# A nanobody on the loops of a phytocyanin domain

The surface that this nanobody covered on its target, a phytocyanin domain-containing protein from Betulaceae, consisted largely of glycine-rich loops. Such loops leave their backbone exposed for packing and hydrogen bonding. All structures and effects described here came from computation, with no experimental measurement.

Target sequence: MAMQITLLILMLAMPLAYGAQHTVGGTNGWTTGQDYATWAAGEKFVVGDTLLFNYDSSHKVDVVSQADYTACNTAKPTTSYQNGPTTVNLTTAGSMYFICPTSGHCAGGMKLEGPCLHSWARQEAVLHIFT

Starting nanobody, numbered sequentially rather than by an antibody scheme: QVQLQESGGGLVQAGGSLRLSCAASGSISSMNIVGWYRQAPGKLRELVAAIYKDGMLDYADSVKGRFTISRDNAKNTVYLQMNSLKAEDTAVYYCNAGRSRGGKFNSYWGQGTQVTVSS

Predicted structure:
């Protein structure tokens, strides 16, 4: 009985294929002056998760290269979102880089690096909790 | 480590004025951003006004022409002059200073001061 309940709980936990939603900046949302590196350090990003950006019309969410992230170069985003809220699917392991292209905003703190783990890392984390 | 303390909030009639002050325990002239943010219940924290390190000013569209940000670097103080106040300006107002160094951004926040605009 206990082993069947444990296996059922593990089977129910396996559909974490829906992933977790990470609200960028928590209740503060996507704005200048926020320390997104500290926020991100408290998160665990895995392929299949989503990022939720909440912001007003003064902001955008640009996906950029690492070099452009470091330099706050707004000229060549890979993808640009506006008219929030924006949900970004995490589809590829590795780091993604986000900035706001509004003048002064990236240097004013609106930049996020999201190191994203492979989908199998989520399943290992779940099994570790039960062992 | 920089501590920020807001003052000057309160209750004011629509059309009135308030001046907020933010005293910093350290230098604000070296910060990449100093500014004022606000948050009403159930809403996101939003930028109201900021001064960037190069002196560039940034205002939310909703406050342009009514609010003026300024600073006194010798006193390590940031000000927000709020004129022609509207009910929509009711919020907790937070002072912020942020420093970018080596790709990291460190941010310091005050505790907030309530501004309530009655109609």
């Amino acid at each position: 009985m206990a082993m069947q309940i444990t296996l059922l709980i593990l089977m129910l936990a396996m559909p974490l294929a829906y992933g977790a939603q990470h609200t960028v900046g928590g209740t503060n949302g996507w704005t200048t002056g926020q320390d997104y590196a500290t926020w991100a350090a408290g998160e665990k990003f895995v392929v299949g998760d989503t990022l939720l950006f909440n912001y007003d019309s003064s902001h955008k969410v640009d996906v950029v290269s690492q070099a452009d992230y470091t330099a706050c170069n707004t000229a060549k985003p890979t993808t640009s979102y506006q008219n929030g809220p924006t949900t970004v699917n995490l589809t590829t392991a590795g780091s993604m880089y986000f900035i706001c292209p509004t003048s002064g905003h990236c240097a004013g703190g609106m930049k996020l690096e999201g190191p994203c783990l492979h989908s199998w890392a989520r399943q290992e984390a779940v099994l570790h909790i039960f062992t | 480590q920089v501590q920020l303390q807001e003052s000057g909030g309160g209750l004011v009639q629509a059309g009135g004025s308030l001046r907020l002050s933010c005293a910093a325990s350290g230098s604000i002239s070296s910060m990449n951003i100093v500014g004022w943010y606000r948050q009403a219940p159930g809403k996101l924290r939003e930028l109201v006004a900021a001064i960037y390190k190069d002196g560039m000013l940034d205002y939310a569209d909703s406050v342009k022409g009514r609010f003026t940000i300024s600073r006194d670097n010798a006193k390590n103080t940031v000000y927000l002059q709020m004129n022609s106040l509207k009910a929509e300006d009711t919020a907790v107002y937070y002072c912020n200073a942020g420093r970018s160094r080596g790709g990291k951004f460190n941010s310091y926040w005050g505790q907030g001061t309530q501004v309530t605009v009655s109609s």

In the starting model, binder Y37 and S107 hydrogen-bonded to the loop carrying target T32 and G33, while binder F105 lay across target G33, Q34, G108 and G109. The binder's CDR2 met target S103, G104 and H105. Each mutant was made from the best design so far, called the template, and compared with it. All swaps were in the binder.

## Position 104 in CDR3

With K104R, predicted affinity was higher. Neither lysine nor arginine held a steady contact with the target at this stage, so the contacts did not explain the gain. The mutant became the template.

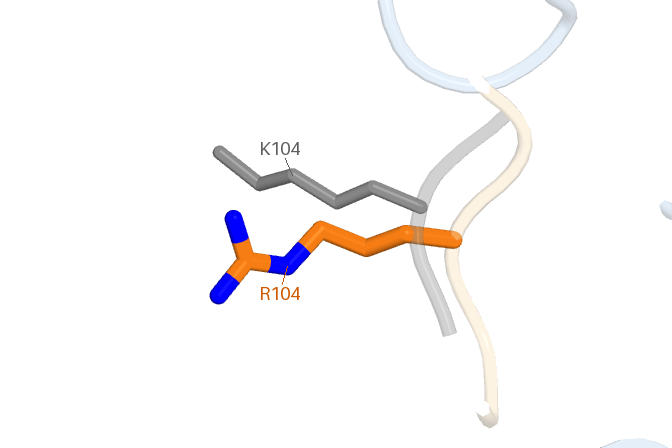
K104R, with no target residue near enough to draw; close-ups show old side chains in gray, new ones in orange and target residues in blue. Each close-up shows one of several predicted models, with close polar atoms joined by dashes; the text counts only contacts that most of the models share.

## CDR2 and CDR1 along the target's histidine loop

Y52F left predicted affinity about the same, and tyrosine stayed. It had rested on target G104 and hydrogen-bonded to target H105. Phenylalanine, lacking the hydroxyl, lost that bond but packed against target T32, G104 and H105, while binder Y37 stopped packing against T32. These changes may have offset one another.

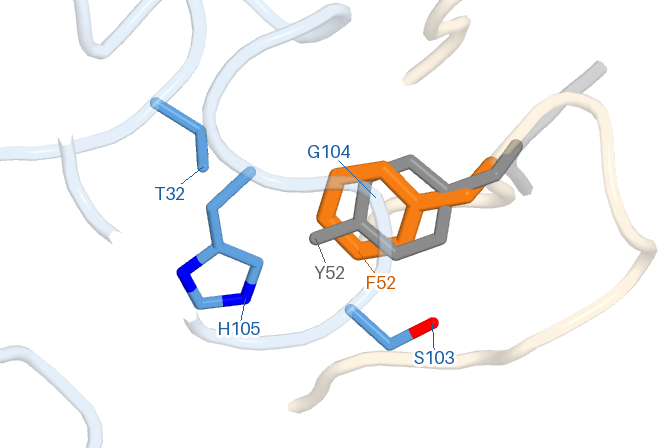
Y52F beside target T32, S103, G104 and H105.

D58E was expected to enhance affinity greatly and was carried forward. Both acids hydrogen-bonded to target H105, and binder N32 gained contact with target A107. Glutamate's extra methylene may have let it reach the histidine with better geometry.

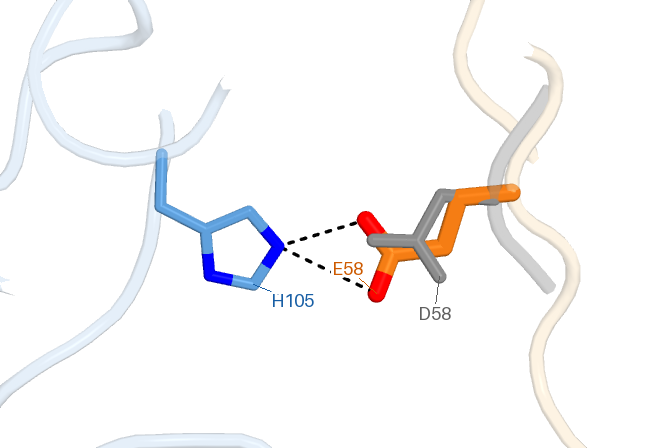
D58E with target H105.

For N32S, predicted affinity was essentially unchanged, so the template kept asparagine. Either residue lay against target A107, suggesting that this contact did not require the amide.

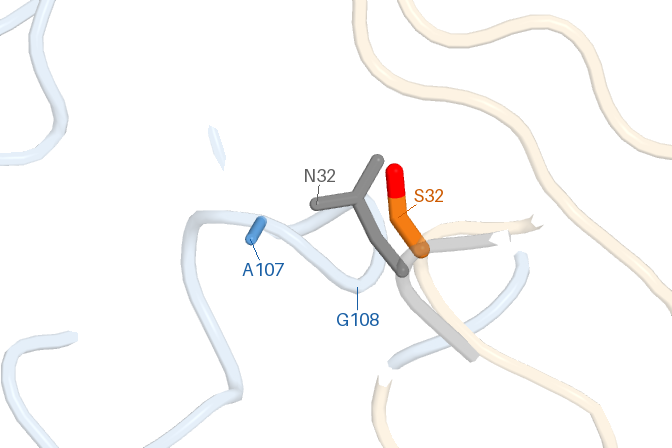
N32S near target A107 and G108.

D54L was expected neither to help nor to hurt and was set aside. Neither the acid nor the hydrophobic leucine steadily engaged the target, which probably explains why so different a side chain mattered so little.

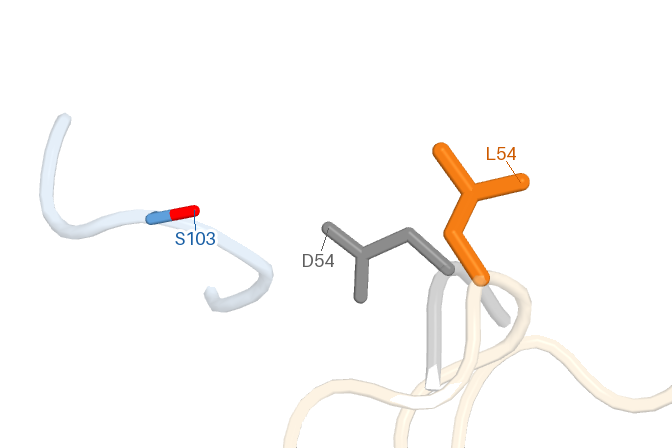
D54L with target S103.

## CDR3 around target K111, and the rim of CDR2

G102T+F105L gave a much lower predicted affinity. In the template, the backbone of binder G102 hydrogen-bonded to target K111, and the F105 ring covered target G33, Q34, A107, G108 and G109. The mutant could not be placed reliably on the target. Threonine may have restricted the loop, or leucine may have fitted less well than a flat ring, but their effects could not be separated.

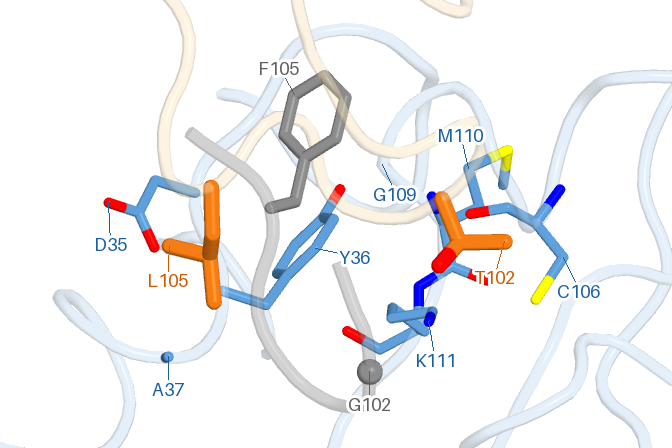
G102T+F105L laid onto the template's pose, with target D35, Y36, A37, G109 and K111 among the residues drawn.

G102Y was expected to reduce affinity. The backbone bond to target K111 disappeared, and tyrosine found no lasting contact in exchange. Glycine can adopt backbone angles that are costly for other residues, and the loop may have needed that freedom. It stayed in the template.

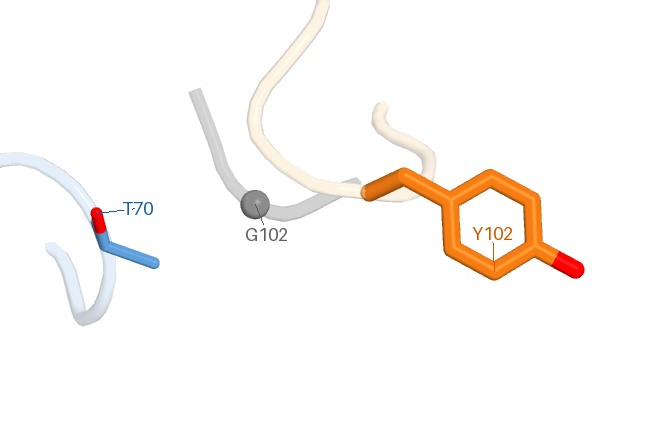
G102Y near target T70.

Predicted affinity was higher with S100D, which joined the template. Serine had touched target A107 and hydrogen-bonded to target K111. Aspartate kept the packing and formed a salt bridge with the lysine, while binder W109 gained contact with target G33. Pairing opposite charges was the likely source of the gain.

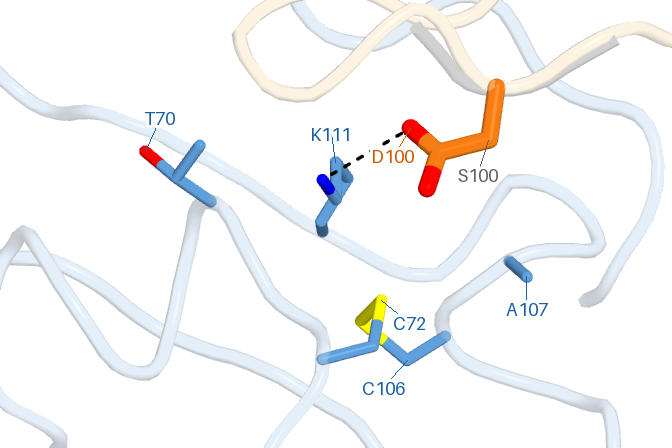
S100D among target T70, C72, C106, A107 and K111.

Predicted affinity was lower with D100E, which was dropped. Glutamate retained both the contact with target A107 and the salt bridge to target K111, and also packed against that lysine. The contacts alone did not account for the loss, although the longer chain may have been strained in a space that suited aspartate.

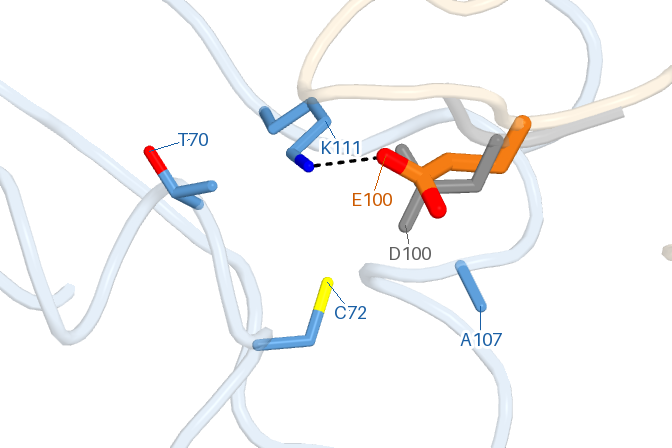
D100E among target T70, C72, A107 and K111.

D54N made no appreciable difference to predicted affinity and was not adopted. Where aspartate had lacked a steady partner, asparagine grazed target S103, and binder L44 gained contact with target T27. Like the leucine swap, this suggested a tolerant position at the rim.

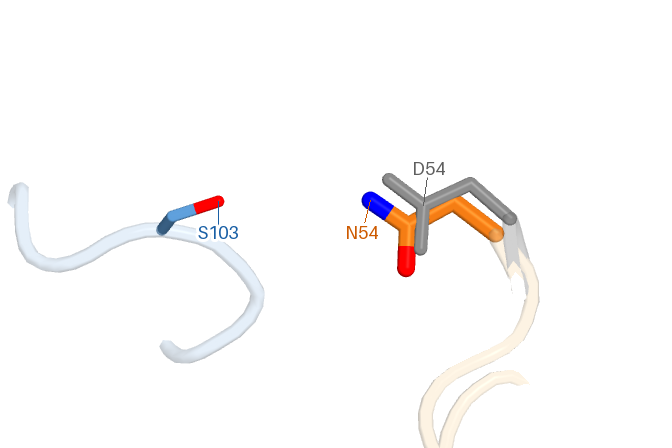
D54N beside target S103.

G102L was expected to hurt severely. The template's backbone bond to target K111 gave way to a model with no dependable binding arrangement. Because the larger tyrosine had done less harm, size alone was a poor explanation, whereas a need for glycine's flexibility was consistent with both losses.

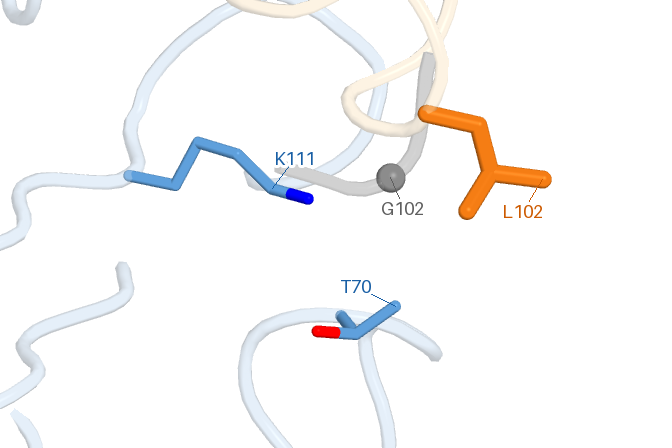
G102L superimposed on the template's pose, with target T70 and K111.

## The CDR3 tip and the aromatic contacts

V34L+G103S was expected to enhance affinity, and both swaps entered the template. Binder position 34 had no steady target contact with either side chain, and position 103 kept its backbone hydrogen bond to target Y69. Better internal packing or a steadier loop was possible, but the contacts showed no cause, and neither swap could be credited alone.

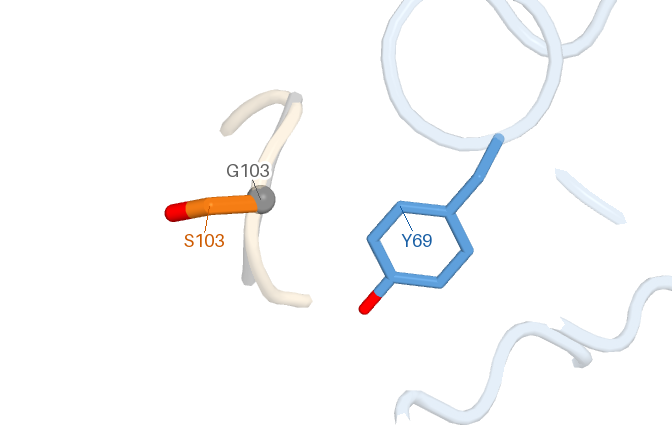
The G103S swap with target Y69.

For Y52F+D100V, predicted affinity was much lower. Phenylalanine still lay against target G104 and H105 but lost the hydrogen bond to the histidine. Valine touched target A107 without bridging to target K111, and binder G102 also lost its bond to that lysine. Since Y52F had been neutral in an earlier template, D100V was the likelier cause, though a joint effect remained possible.

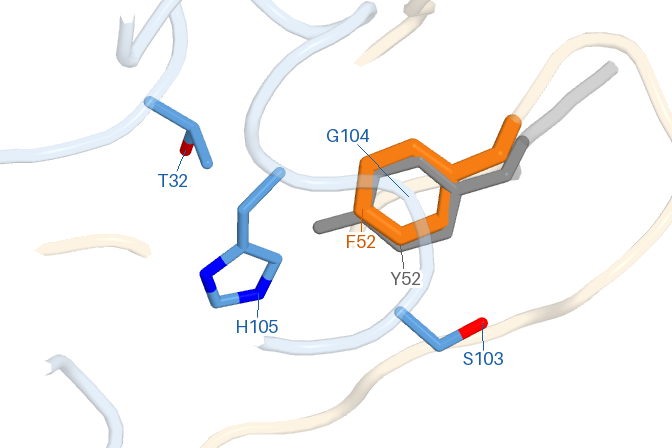
The Y52F swap of the double mutant, with target T32, S103, G104 and H105.

D100S was expected to reduce affinity, so aspartate stayed. Serine preserved the contact with target A107 but not the salt bridge to target K111. Binder R104 also lost contacts it had by then acquired: a salt bridge to target D35, packing against A37 and a hydrogen bond to T38. Aspartate may therefore have helped to position the wider loop.

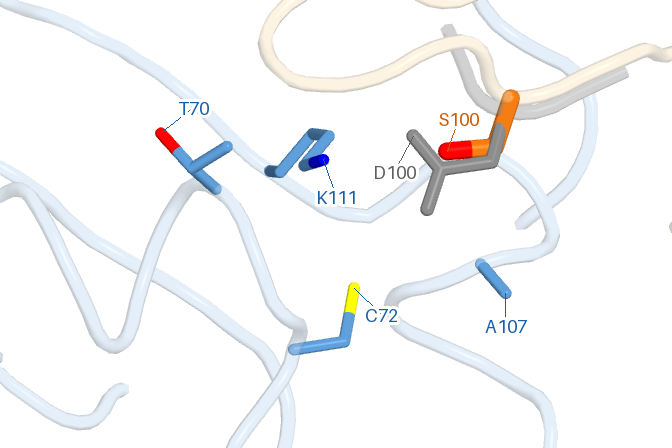
D100S among target T70, C72, A107 and K111.

With S103M, predicted affinity was far lower. The binder's serine had bonded to target Y69 through its backbone, whereas the mutant had no trustworthy placement. Glycine and serine had both supported that bond, suggesting that the turn accommodated small residues better than a long hydrophobic one.

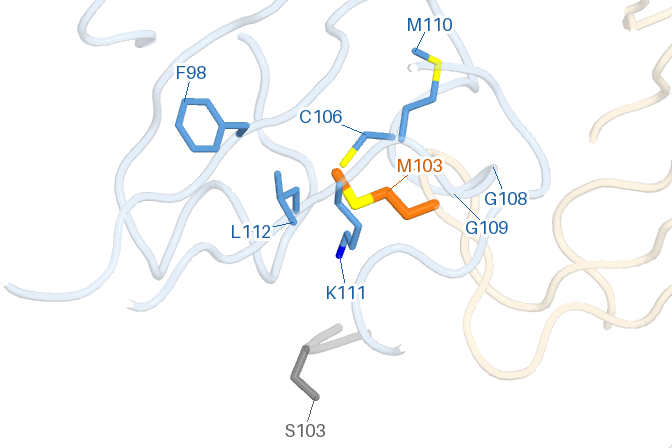
Binder S103M laid onto the template's pose, with target F98, C106 and G108 through L112.

N32E+F105M was expected to reduce affinity sharply. Binder N32 had touched target A107, and F105 had spanned the loops around target G33 and G108, but no convincing complex emerged for the mutant. The new charge, the missing ring or both could have been responsible.

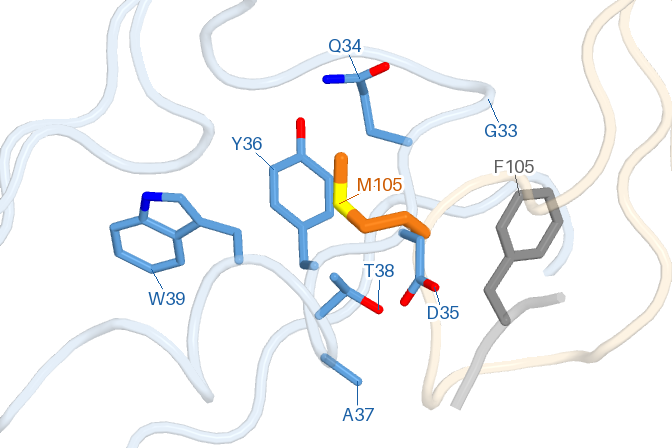
The F105M swap superimposed on the template's pose, with target G33 through W39.

G102Y+F105N gave a far lower predicted affinity. The pair replaced both the glycine bonded to target K111 and the ring covering the target's glycine-rich patch, and the binding geometry became uncertain. G102Y alone had hurt less in an earlier template, hinting that a small polar asparagine in place of phenylalanine added to the damage.

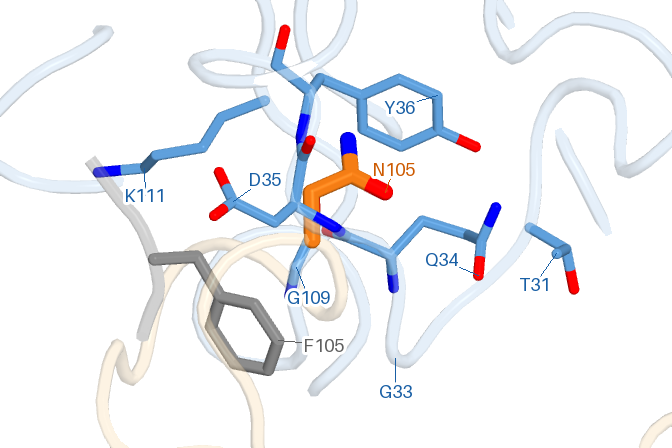
The F105N swap laid onto the template's pose, with target G33, Q34, D35, G109 and K111 among the residues drawn.

Y52S was expected to hurt greatly and was not kept. Tyrosine had covered target G104 and H105 and hydrogen-bonded to the latter, while the serine mutant could not be positioned with confidence. Given the earlier tolerance of phenylalanine, the ring appeared to matter more than the hydroxyl.

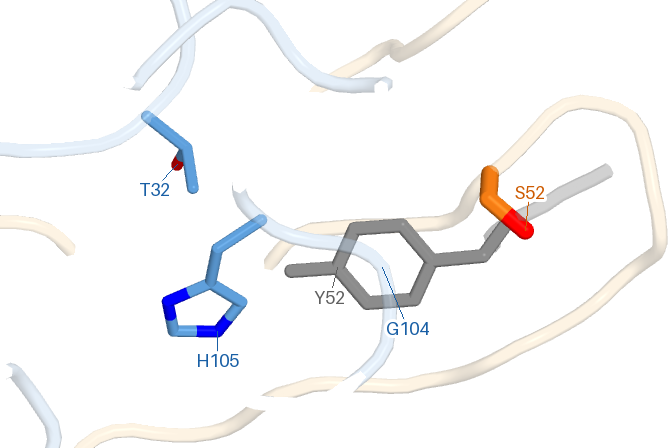
Y52S with target T32, G104 and H105.

## The interface as a whole

The best design carried V34L+D58E+S100D+G103S+K104R. Its predicted affinity was much higher than that of the starting nanobody, and its interface was modelled with confidence.

Final sequence: QVQLQESGGGLVQAGGSLRLSCAASGSISSMNILGWYRQAPGKLRELVAAIYKDGMLEYADSVKGRFTISRDNAKNTVYLQMNSLKAEDTAVYYCNAGRDRGSRFNSYWGQGTQVTVSS

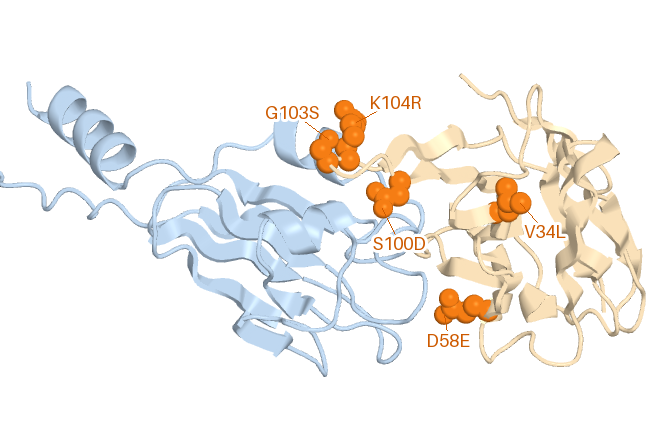
The final complex, with the target in pale blue, the binder in pale orange and side chains that differ from the start as orange spheres.

Around target H105, the predictions favored an aromatic ring at binder position 52 and glutamate over aspartate at 58. Around target K111, they favored the shorter aspartate at binder position 100 and glycine at 102, so the preferred length of an acid depended on its site. Further along CDR3, they favored a small residue at 103, arginine at 104, which finally paired with target D35, and probably phenylalanine at 105 over the target's glycines, although that residue was never swapped alone. Binder position 54 was tolerant, and 32 accepted serine.

The changes to avoid in the binder, on these predictions, were removing the ring at 52, neutralizing or lengthening the acid at 100, replacing glycine at 102 and placing a long side chain at 103.